Substitutions in a minibinder against FhaB/FipA

The target was the FHA domain-containing protein FhaB/FipA from Microbacteriaceae: ADREGRGVTGASAATAPVTPRPSRSADAPARNDTRGDTRPAGPQQATRDSVSRIVITSGPKAGLELPLTGEPLTIGRSSESGLVIRDDYTSSHHARLLLWGEQWMLQDLDSTNGTWHDGARVATPVPVRIGAPIKVGATTFELRK

The starting design was a 74-residue minibinder: QNYYERKILREMREELIKRLKKILPGVSEKRIREFVEENLEELARQFGLKDGFRPKDREQAFVAFIYYAKQKLQ

A model of the two together, with the target as the first chain:
Amino acid sequence: ADREGRGVTGASAATAPVTPRPSRSADAPARNDTRGDTRPAGPQQATRDSVSRIVITSGPKAGLELPLTGEPLTIGRSSESGLVIRDDYTSSHHARLLLWGEQWMLQDLDSTNGTWHDGARVATPVPVRIGAPIKVGATTFELRK
Amino acid sequence: QNYYERKILREMREELIKRLKKILPGVSEKRIREFVEENLEELARQFGLKDGFRPKDREQAFVAFIYYAKQKLQ
């Protein structure tokens, strides 16, 4: 469409409800455009070819790495999860990483305490940015090359 | 696939076509139908719809599908 919208960009933002936008108080330092700053500027999106592993960065399993195979990977307290997170803040079936359209997407599975991507709560499936922190329960992880 | 799964896929196919015709009015219905047929099975696999029905998963799959369709058909 024309520019009447706000600069919703198709390449990385067309799924508006799935593109969480962390904001903060005043003076955001990013000045790419005046459109706010949740521009996962396309190039930072995690794709089949741009990331290969999950790295846990905080929590009891910090330092653990898991490969991304392209298959859906479940996250939760269930022992059948691809990434098992055993704490009281994690639902049995909490979240899922899945590969759709060559982009890694993060889906919250109606968890009690939410799934968070780069500080924003995930409501509908969102594209994942490389290196952006994902929080489930007391564990934080990210996708890396 | 069992009958229930085929019924769900049929319903999803028709709903996706309907939504995409509305969202992408410059794209022919033929192209939309082809795109849905080419990608519906992988959508179902990735969102685990064959492993058990969660009504919320269907709607979330629609959101993801439409996002991808906009990237590819515009």

The site lay across several target strands and their neighbouring loops. It offered nonpolar surface at L98, W100, L109 and P125, and polar or charged groups at E71, R96, Q107 and D110. The binder faced it mainly with helices 2 and 4. All structures and outcomes here came from predictions of the interface, and none was checked by experiment. Each mutant was built from, and compared with, the best design so far, called the template.

The first mutant, E14K, reversed a charge on helix 1, where the glutamate had no steady target contact. It underperformed in silico. The lysine made no steady contact either, but the interface shifted: binder V63 and Y67 gained packing, while F47 and Q60 each lost a hydrogen bond and R54 left target L109. No direct contact explained the shift.

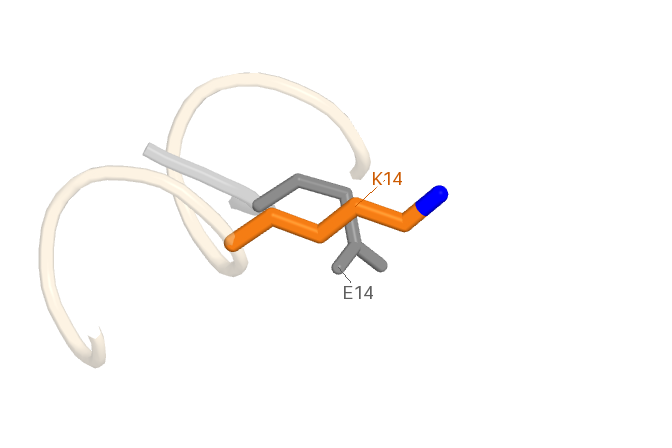
E14K, with the old side chain gray and the new one orange; target residues, otherwise blue, are too distant to be drawn. Each close-up shows one of several predicted models, with close polar atoms joined by dashes; only those that persist from model to model count as bonds in the text.

I23E/D57L/Q60A changed a helix 1 residue outside the interface and two on helix 4. D57 had formed a salt bridge with target R96, and both D57 and Q60 had hydrogen-bonded to target Q107, with Q60 also reaching target A123 and P125. The mutant was inferior by the score and could not be placed reliably. Stripping Q107 of its polar partners may have contributed.

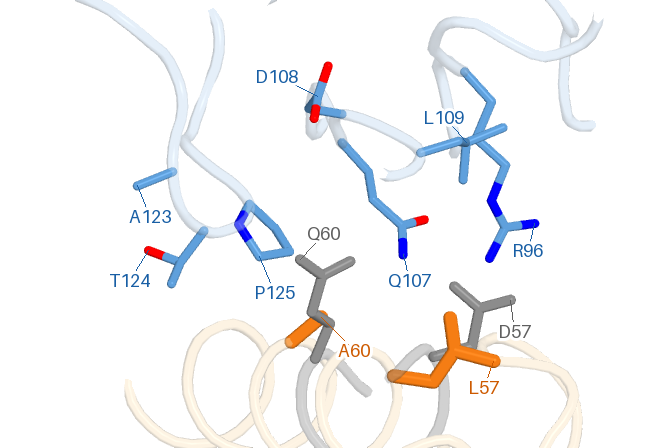
Q60A and D57L near target R96, Q107 and P125.

In Q46K/R54N/Y67F, the old glutamine on helix 2 had hydrogen-bonded to the backbone of target G70 and L99. The loop arginine had rested on target L109, and the helix 4 tyrosine had grazed target Q45, Q103 and P127. The combination was predicted to be very damaging. With no dependable pose, the loss could not be traced to one substitution.

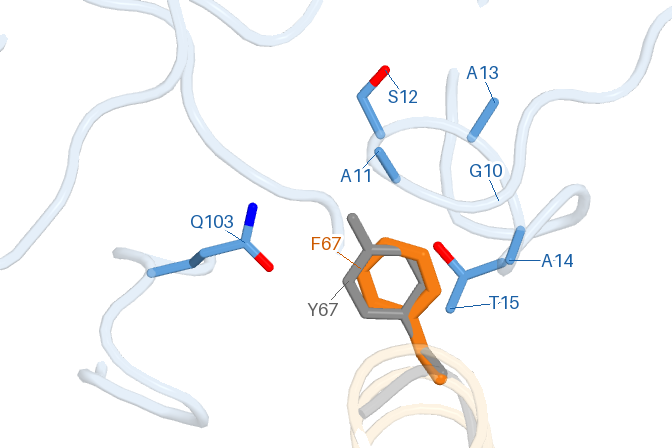
Y67F laid onto the template's pose, near target G10 to T15 and Q103.

F47M/V63S/F65Y altered two aromatic rings. F47, on helix 2, had lain against target L98, Q107 and P125. On helix 4, F65 had met target W100 and V63 had brushed target T124. The mutant underperformed badly in silico, and its placement was uncertain. A flexible methionine and an added hydroxyl may have suited these surfaces less well than plain phenyl rings.

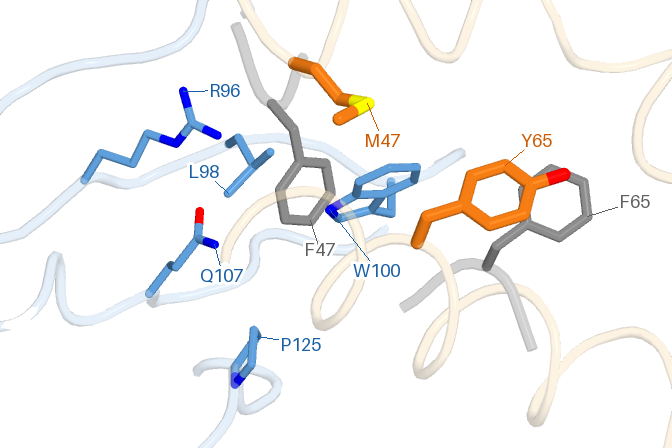
F47M and F65Y with target L98, W100, Q107 and P125.

Next came Q46K/V63T/Y68E. Besides the backbone-binding Q46 and the peripheral V63, it replaced Y68, which had covered target W100 and G101 from helix 4. It was far inferior by the score, with no clear binding mode. A carboxylate beside the tryptophan was one plausible cost, though it was not tested alone.

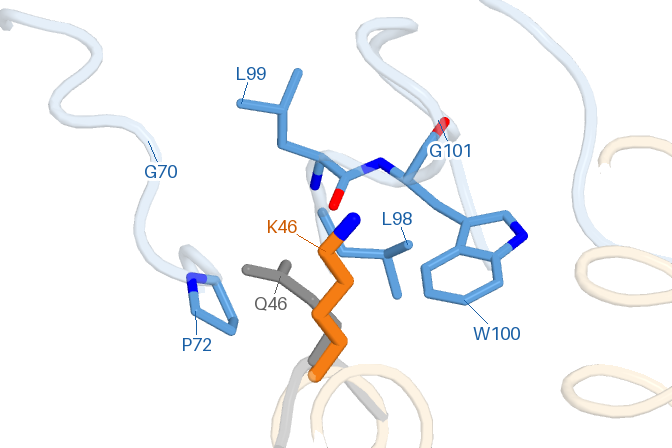
Q46K laid onto the template's pose, beside target G70, P72, L98 and L99.

F47A/R54H/F65I exchanged the rings touching target L98 and W100, along with the arginine on target L109. This was predicted to be very harmful. No trustworthy complex emerged, but alanine and isoleucine offer less surface than phenylalanine, so lost packing was a reasonable suspect.

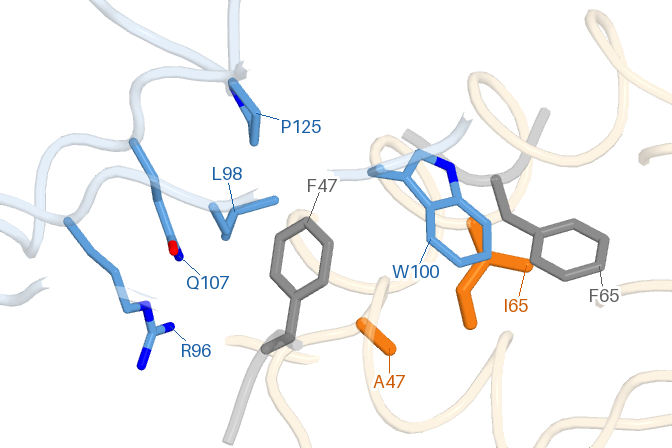
F47A and F65I laid onto the template's pose, near target L98, W100 and P125.

R45G/Y67N/Q71E involved the rim, where R45 had lightly touched target P72, and Y67 and Q71 had skimmed target Q103. The mutant underperformed by a wide margin in silico and had no settled pose. Such light contacts hardly explained this, although glycine may have loosened helix 2.

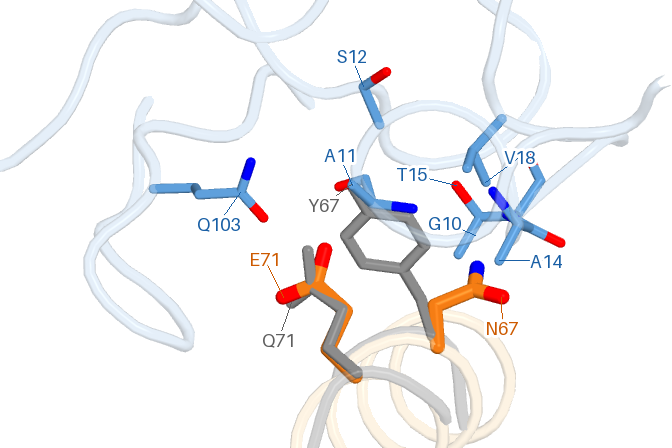
Y67N and Q71E laid onto the template's pose, near target A14, T15, V18 and Q103.

K70Y replaced a helix 4 lysine that had no lasting contact with the target. It was predicted to be highly damaging. The binder could no longer be positioned with confidence, and the contacts gave no reason why.

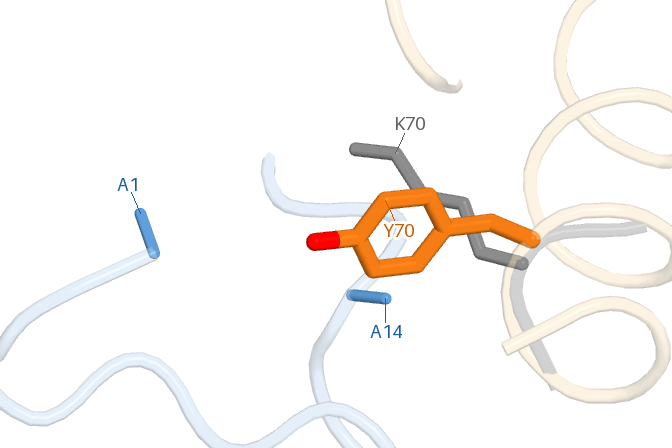
K70Y laid onto the template's pose, with target A1 and A14.

Q46V/D57L/Y68L put aliphatic side chains where Q46 had bonded to the target backbone, D57 had paired with target R96 and Q107, and Y68 had covered target W100 and G101. It outperformed the starting design in silico and became the template. V46 packed against target L98, L57 only grazed target Q107, and L68 kept the tyrosine's partners, while binder R54 left target L109. Better nonpolar fit may have outweighed the lost polar bonds, but no single substitution could be credited.

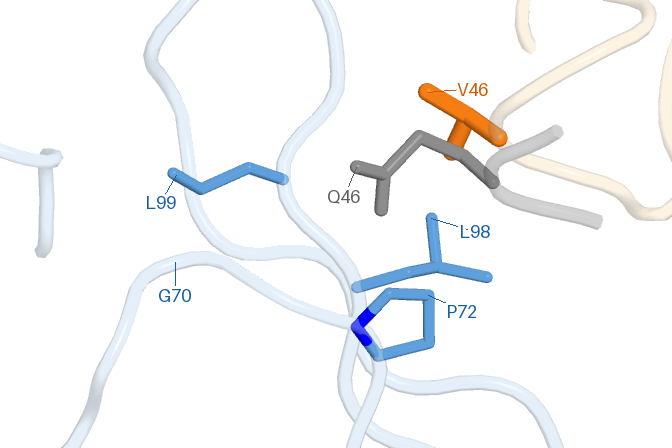
Q46V among target G70, P72, L98 and L99.

R19E/P25G/Y67L changed two residues without steady target contacts, in helix 1 and a loop, plus the tyrosine that now skimmed target Q45, Q103, M105 and P127. It was far inferior to the new template by the score. Its pose was unresolved, leaving both the missing ring and a disturbed binder fold as possible causes.

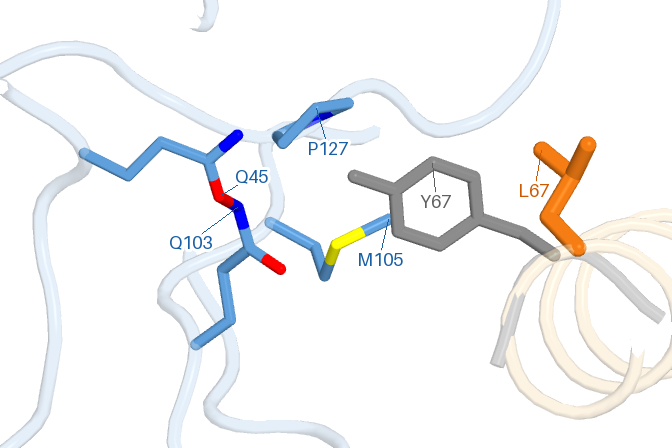
Y67L laid onto the template's pose, near target Q45, Q103, M105 and P127.

E42Q/L43F/R45L lay entirely on helix 2, where E42 and L43 had leaned on target W100 and R45 had come to form a salt bridge with target E71. The set was predicted to be very harmful and gave no reliable arrangement. Leucine could not keep the salt bridge, and phenylalanine may have crowded the tryptophan.

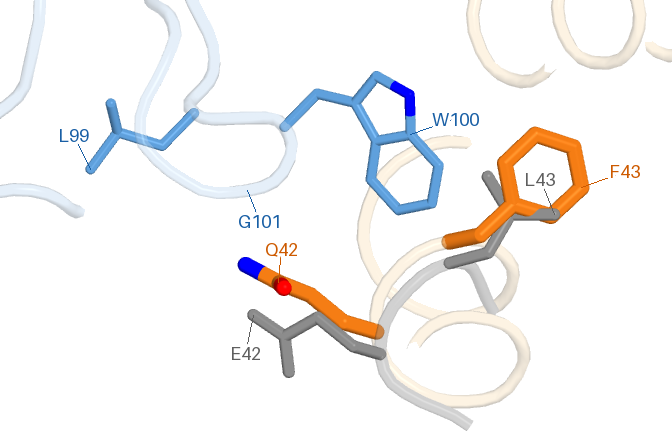
E42Q and L43F beside target L99, W100 and G101.

Q60N shortened by one methylene the amide that had hydrogen-bonded to target Q107 and packed against it and target P125. It underperformed sharply in silico. N60 kept only the P125 contact, suggesting that in this template the shorter side chain could not reach Q107.

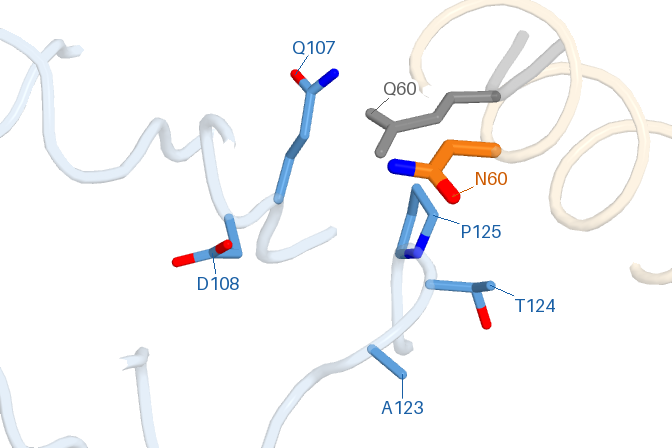
Q60N with target Q107, D108 and P125.

V46K exchanged the valine resting on target L98 for a long, charged side chain. It was predicted to be advantageous and was carried forward. K46 hydrogen-bonded to the backbone of target L99 and, through its own backbone, to target R96, while binder Y67 gained a bond to target Q103. Lysine probably recovered the sort of backbone bonding that glutamine had offered. The two earlier mutants containing K46 may therefore have suffered from their other substitutions or their different background.

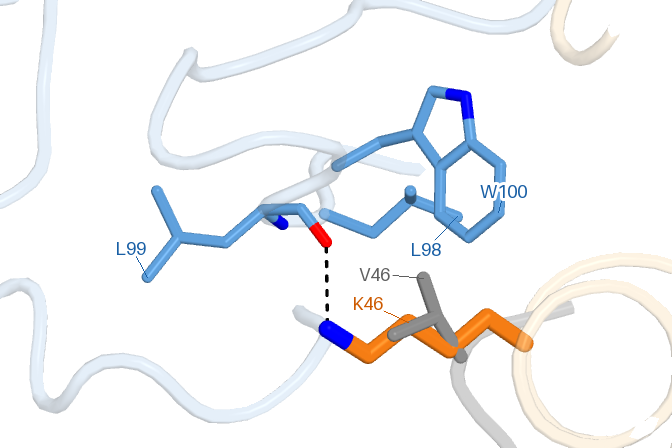
V46K next to target L98, L99 and W100.

In G52L/L57Y/Q60N, the helix 3 glycine had lacked a steady partner, L57 had by now settled against target L109, and Q60 had engaged target Q107, D108 and P125. The mutant was far superior by the score and became the template. L52 made no steady contact, Y57 both packed against L109 and hydrogen-bonded to its backbone, and N60 bonded to Q107 while touching P125. Binder K46 also gained a bond to the backbone of target G70, and V63 met P125. The tyrosine may have seated helix 4 so that asparagine could reach, though an indirect effect of L52 remained possible.

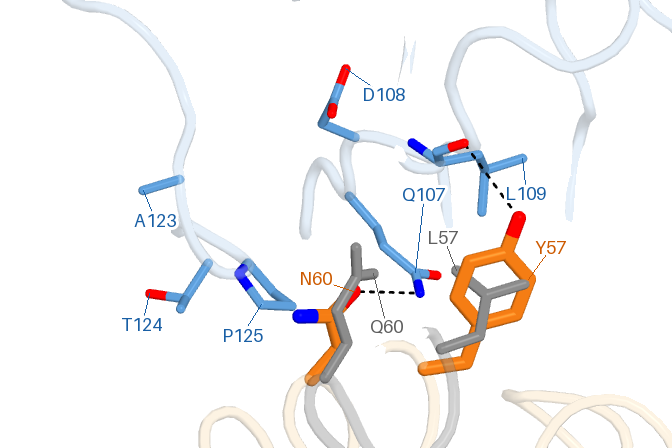
Q60N and L57Y with target Q107, L109 and P125.

Y57D restored the original aspartate in place of the ring that held target L109. This was predicted to be severely damaging. D57 found no steady partner, and binder N60 lost its hold on target Q107, supporting the idea that the asparagine depended on the tyrosine.

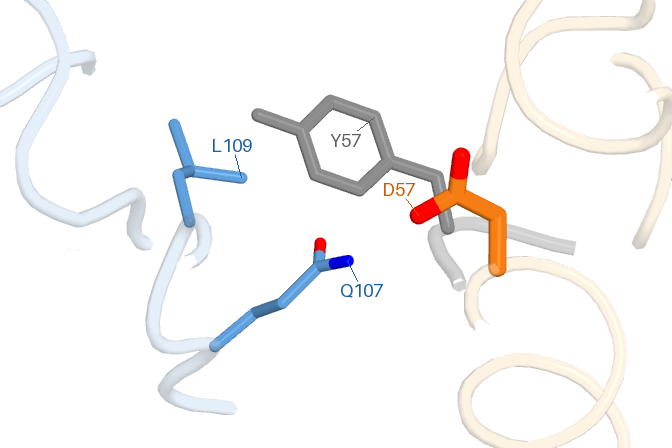
Y57D near target Q107 and L109.

Y57E/N60A/L68H changed the helix 4 residues lying against target L109, Q107 and W100, respectively. It was inferior by the score. E57 formed a salt bridge with target R96 and bonded to Q107, A60 touched only target P125, and H68 kept the leucine's partners. Binder N39 gained contact with W100, but D51 lost its own salt bridge to R96, and K56 its packing against target D110. The glutamate seemed largely to take over partners already served while giving up L109.

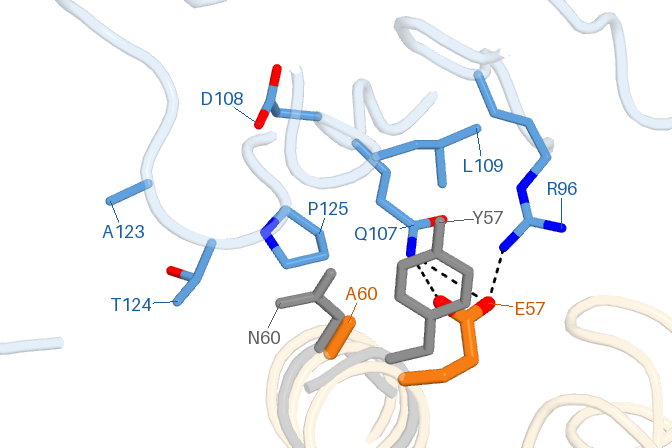
N60A and Y57E with target R96, Q107, L109 and P125.

N39W/N60L/F65E replaced N39, which had brushed target W100, F65, which had packed against it, and the amide bonded to target Q107. The mutant underperformed heavily in silico and yielded no credible pose. Likely costs included a charge beside the indole ring and leucine's lack of a hydrogen-bonding side chain.

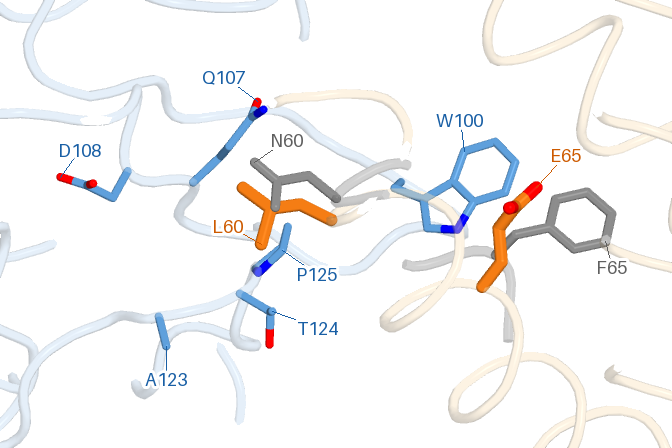
N60L and F65E laid onto the template's pose, near target W100, Q107 and P125.

R45V/F65Y/L68Y changed the arginine paired with target E71 and two residues lining target W100. It was predicted to be very harmful, and its binding geometry was uncertain. Y68 had been compatible with the starting pose, so the lost salt bridge, the hydroxyl at position 65 or crowding between two tyrosines seemed likelier causes than Y68 alone.

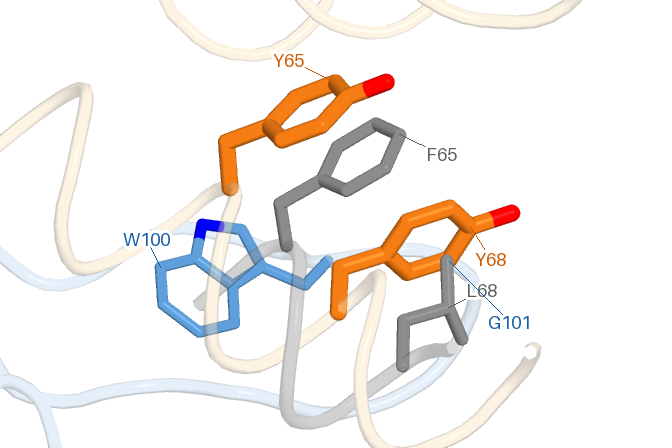
L68Y and F65Y beside target W100 and G101.

A64E enlarged a helix 4 alanine whose backbone had hydrogen-bonded to target W100. The mutant was far inferior by the score and could not be docked convincingly. So close an approach probably left little room for a longer, charged side chain.

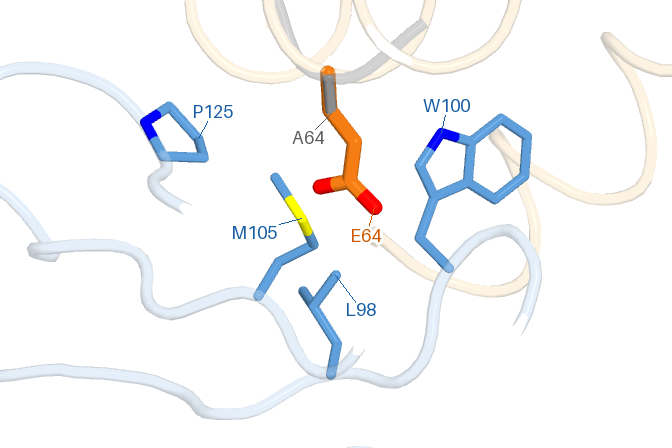
A64E laid onto the template's pose, among target L98, W100, M105 and P125.

The best design carried Q46K/G52L/D57Y/Q60N/Y68L, had a confidently predicted interface and far outperformed the start in silico: QNYYERKILREMREELIKRLKKILPGVSEKRIREFVEENLEELARKFGLKDLFRPKYRENAFVAFIYLAKQKLQ

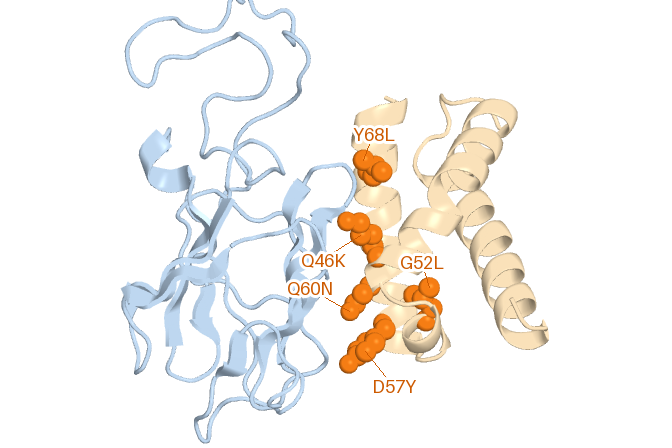
The final complex, with the target pale blue, the binder pale orange and side chains that differ from the start as orange spheres.

The predictions favored a binder that surrounded target W100 with a mostly nonpolar lining: L43, F65 and L68, with E42 alongside and a small alanine at 64. Binder F47 covered target L98 and Q107, while V63 and Y67 extended the packing toward target P125 and P127. Every mutant that replaced F47, F65 or Y67 fared much worse, although always in company with other substitutions.

Around that core, the predictions favored side chains able to reach the target's backbone, namely lysine at 46 for target G70 and L99, despite the like charge of target R48 nearby, and tyrosine at 57 for target L109. Position 60 did best with an amide bonded to target Q107, and asparagine managed this only alongside Y57. Binder R45, D51 and K56 supplied opposite charges for target E71, R96 and D110.

The modelled results argued against acidic residues at 64, and less directly at 65 and 68, against trading Y57 for an acid, and against leaving Q107 without a hydrogen-bond partner. They also discouraged treating positions without target contacts as free to change, since E14K and K70Y were each predicted to be harmful alone.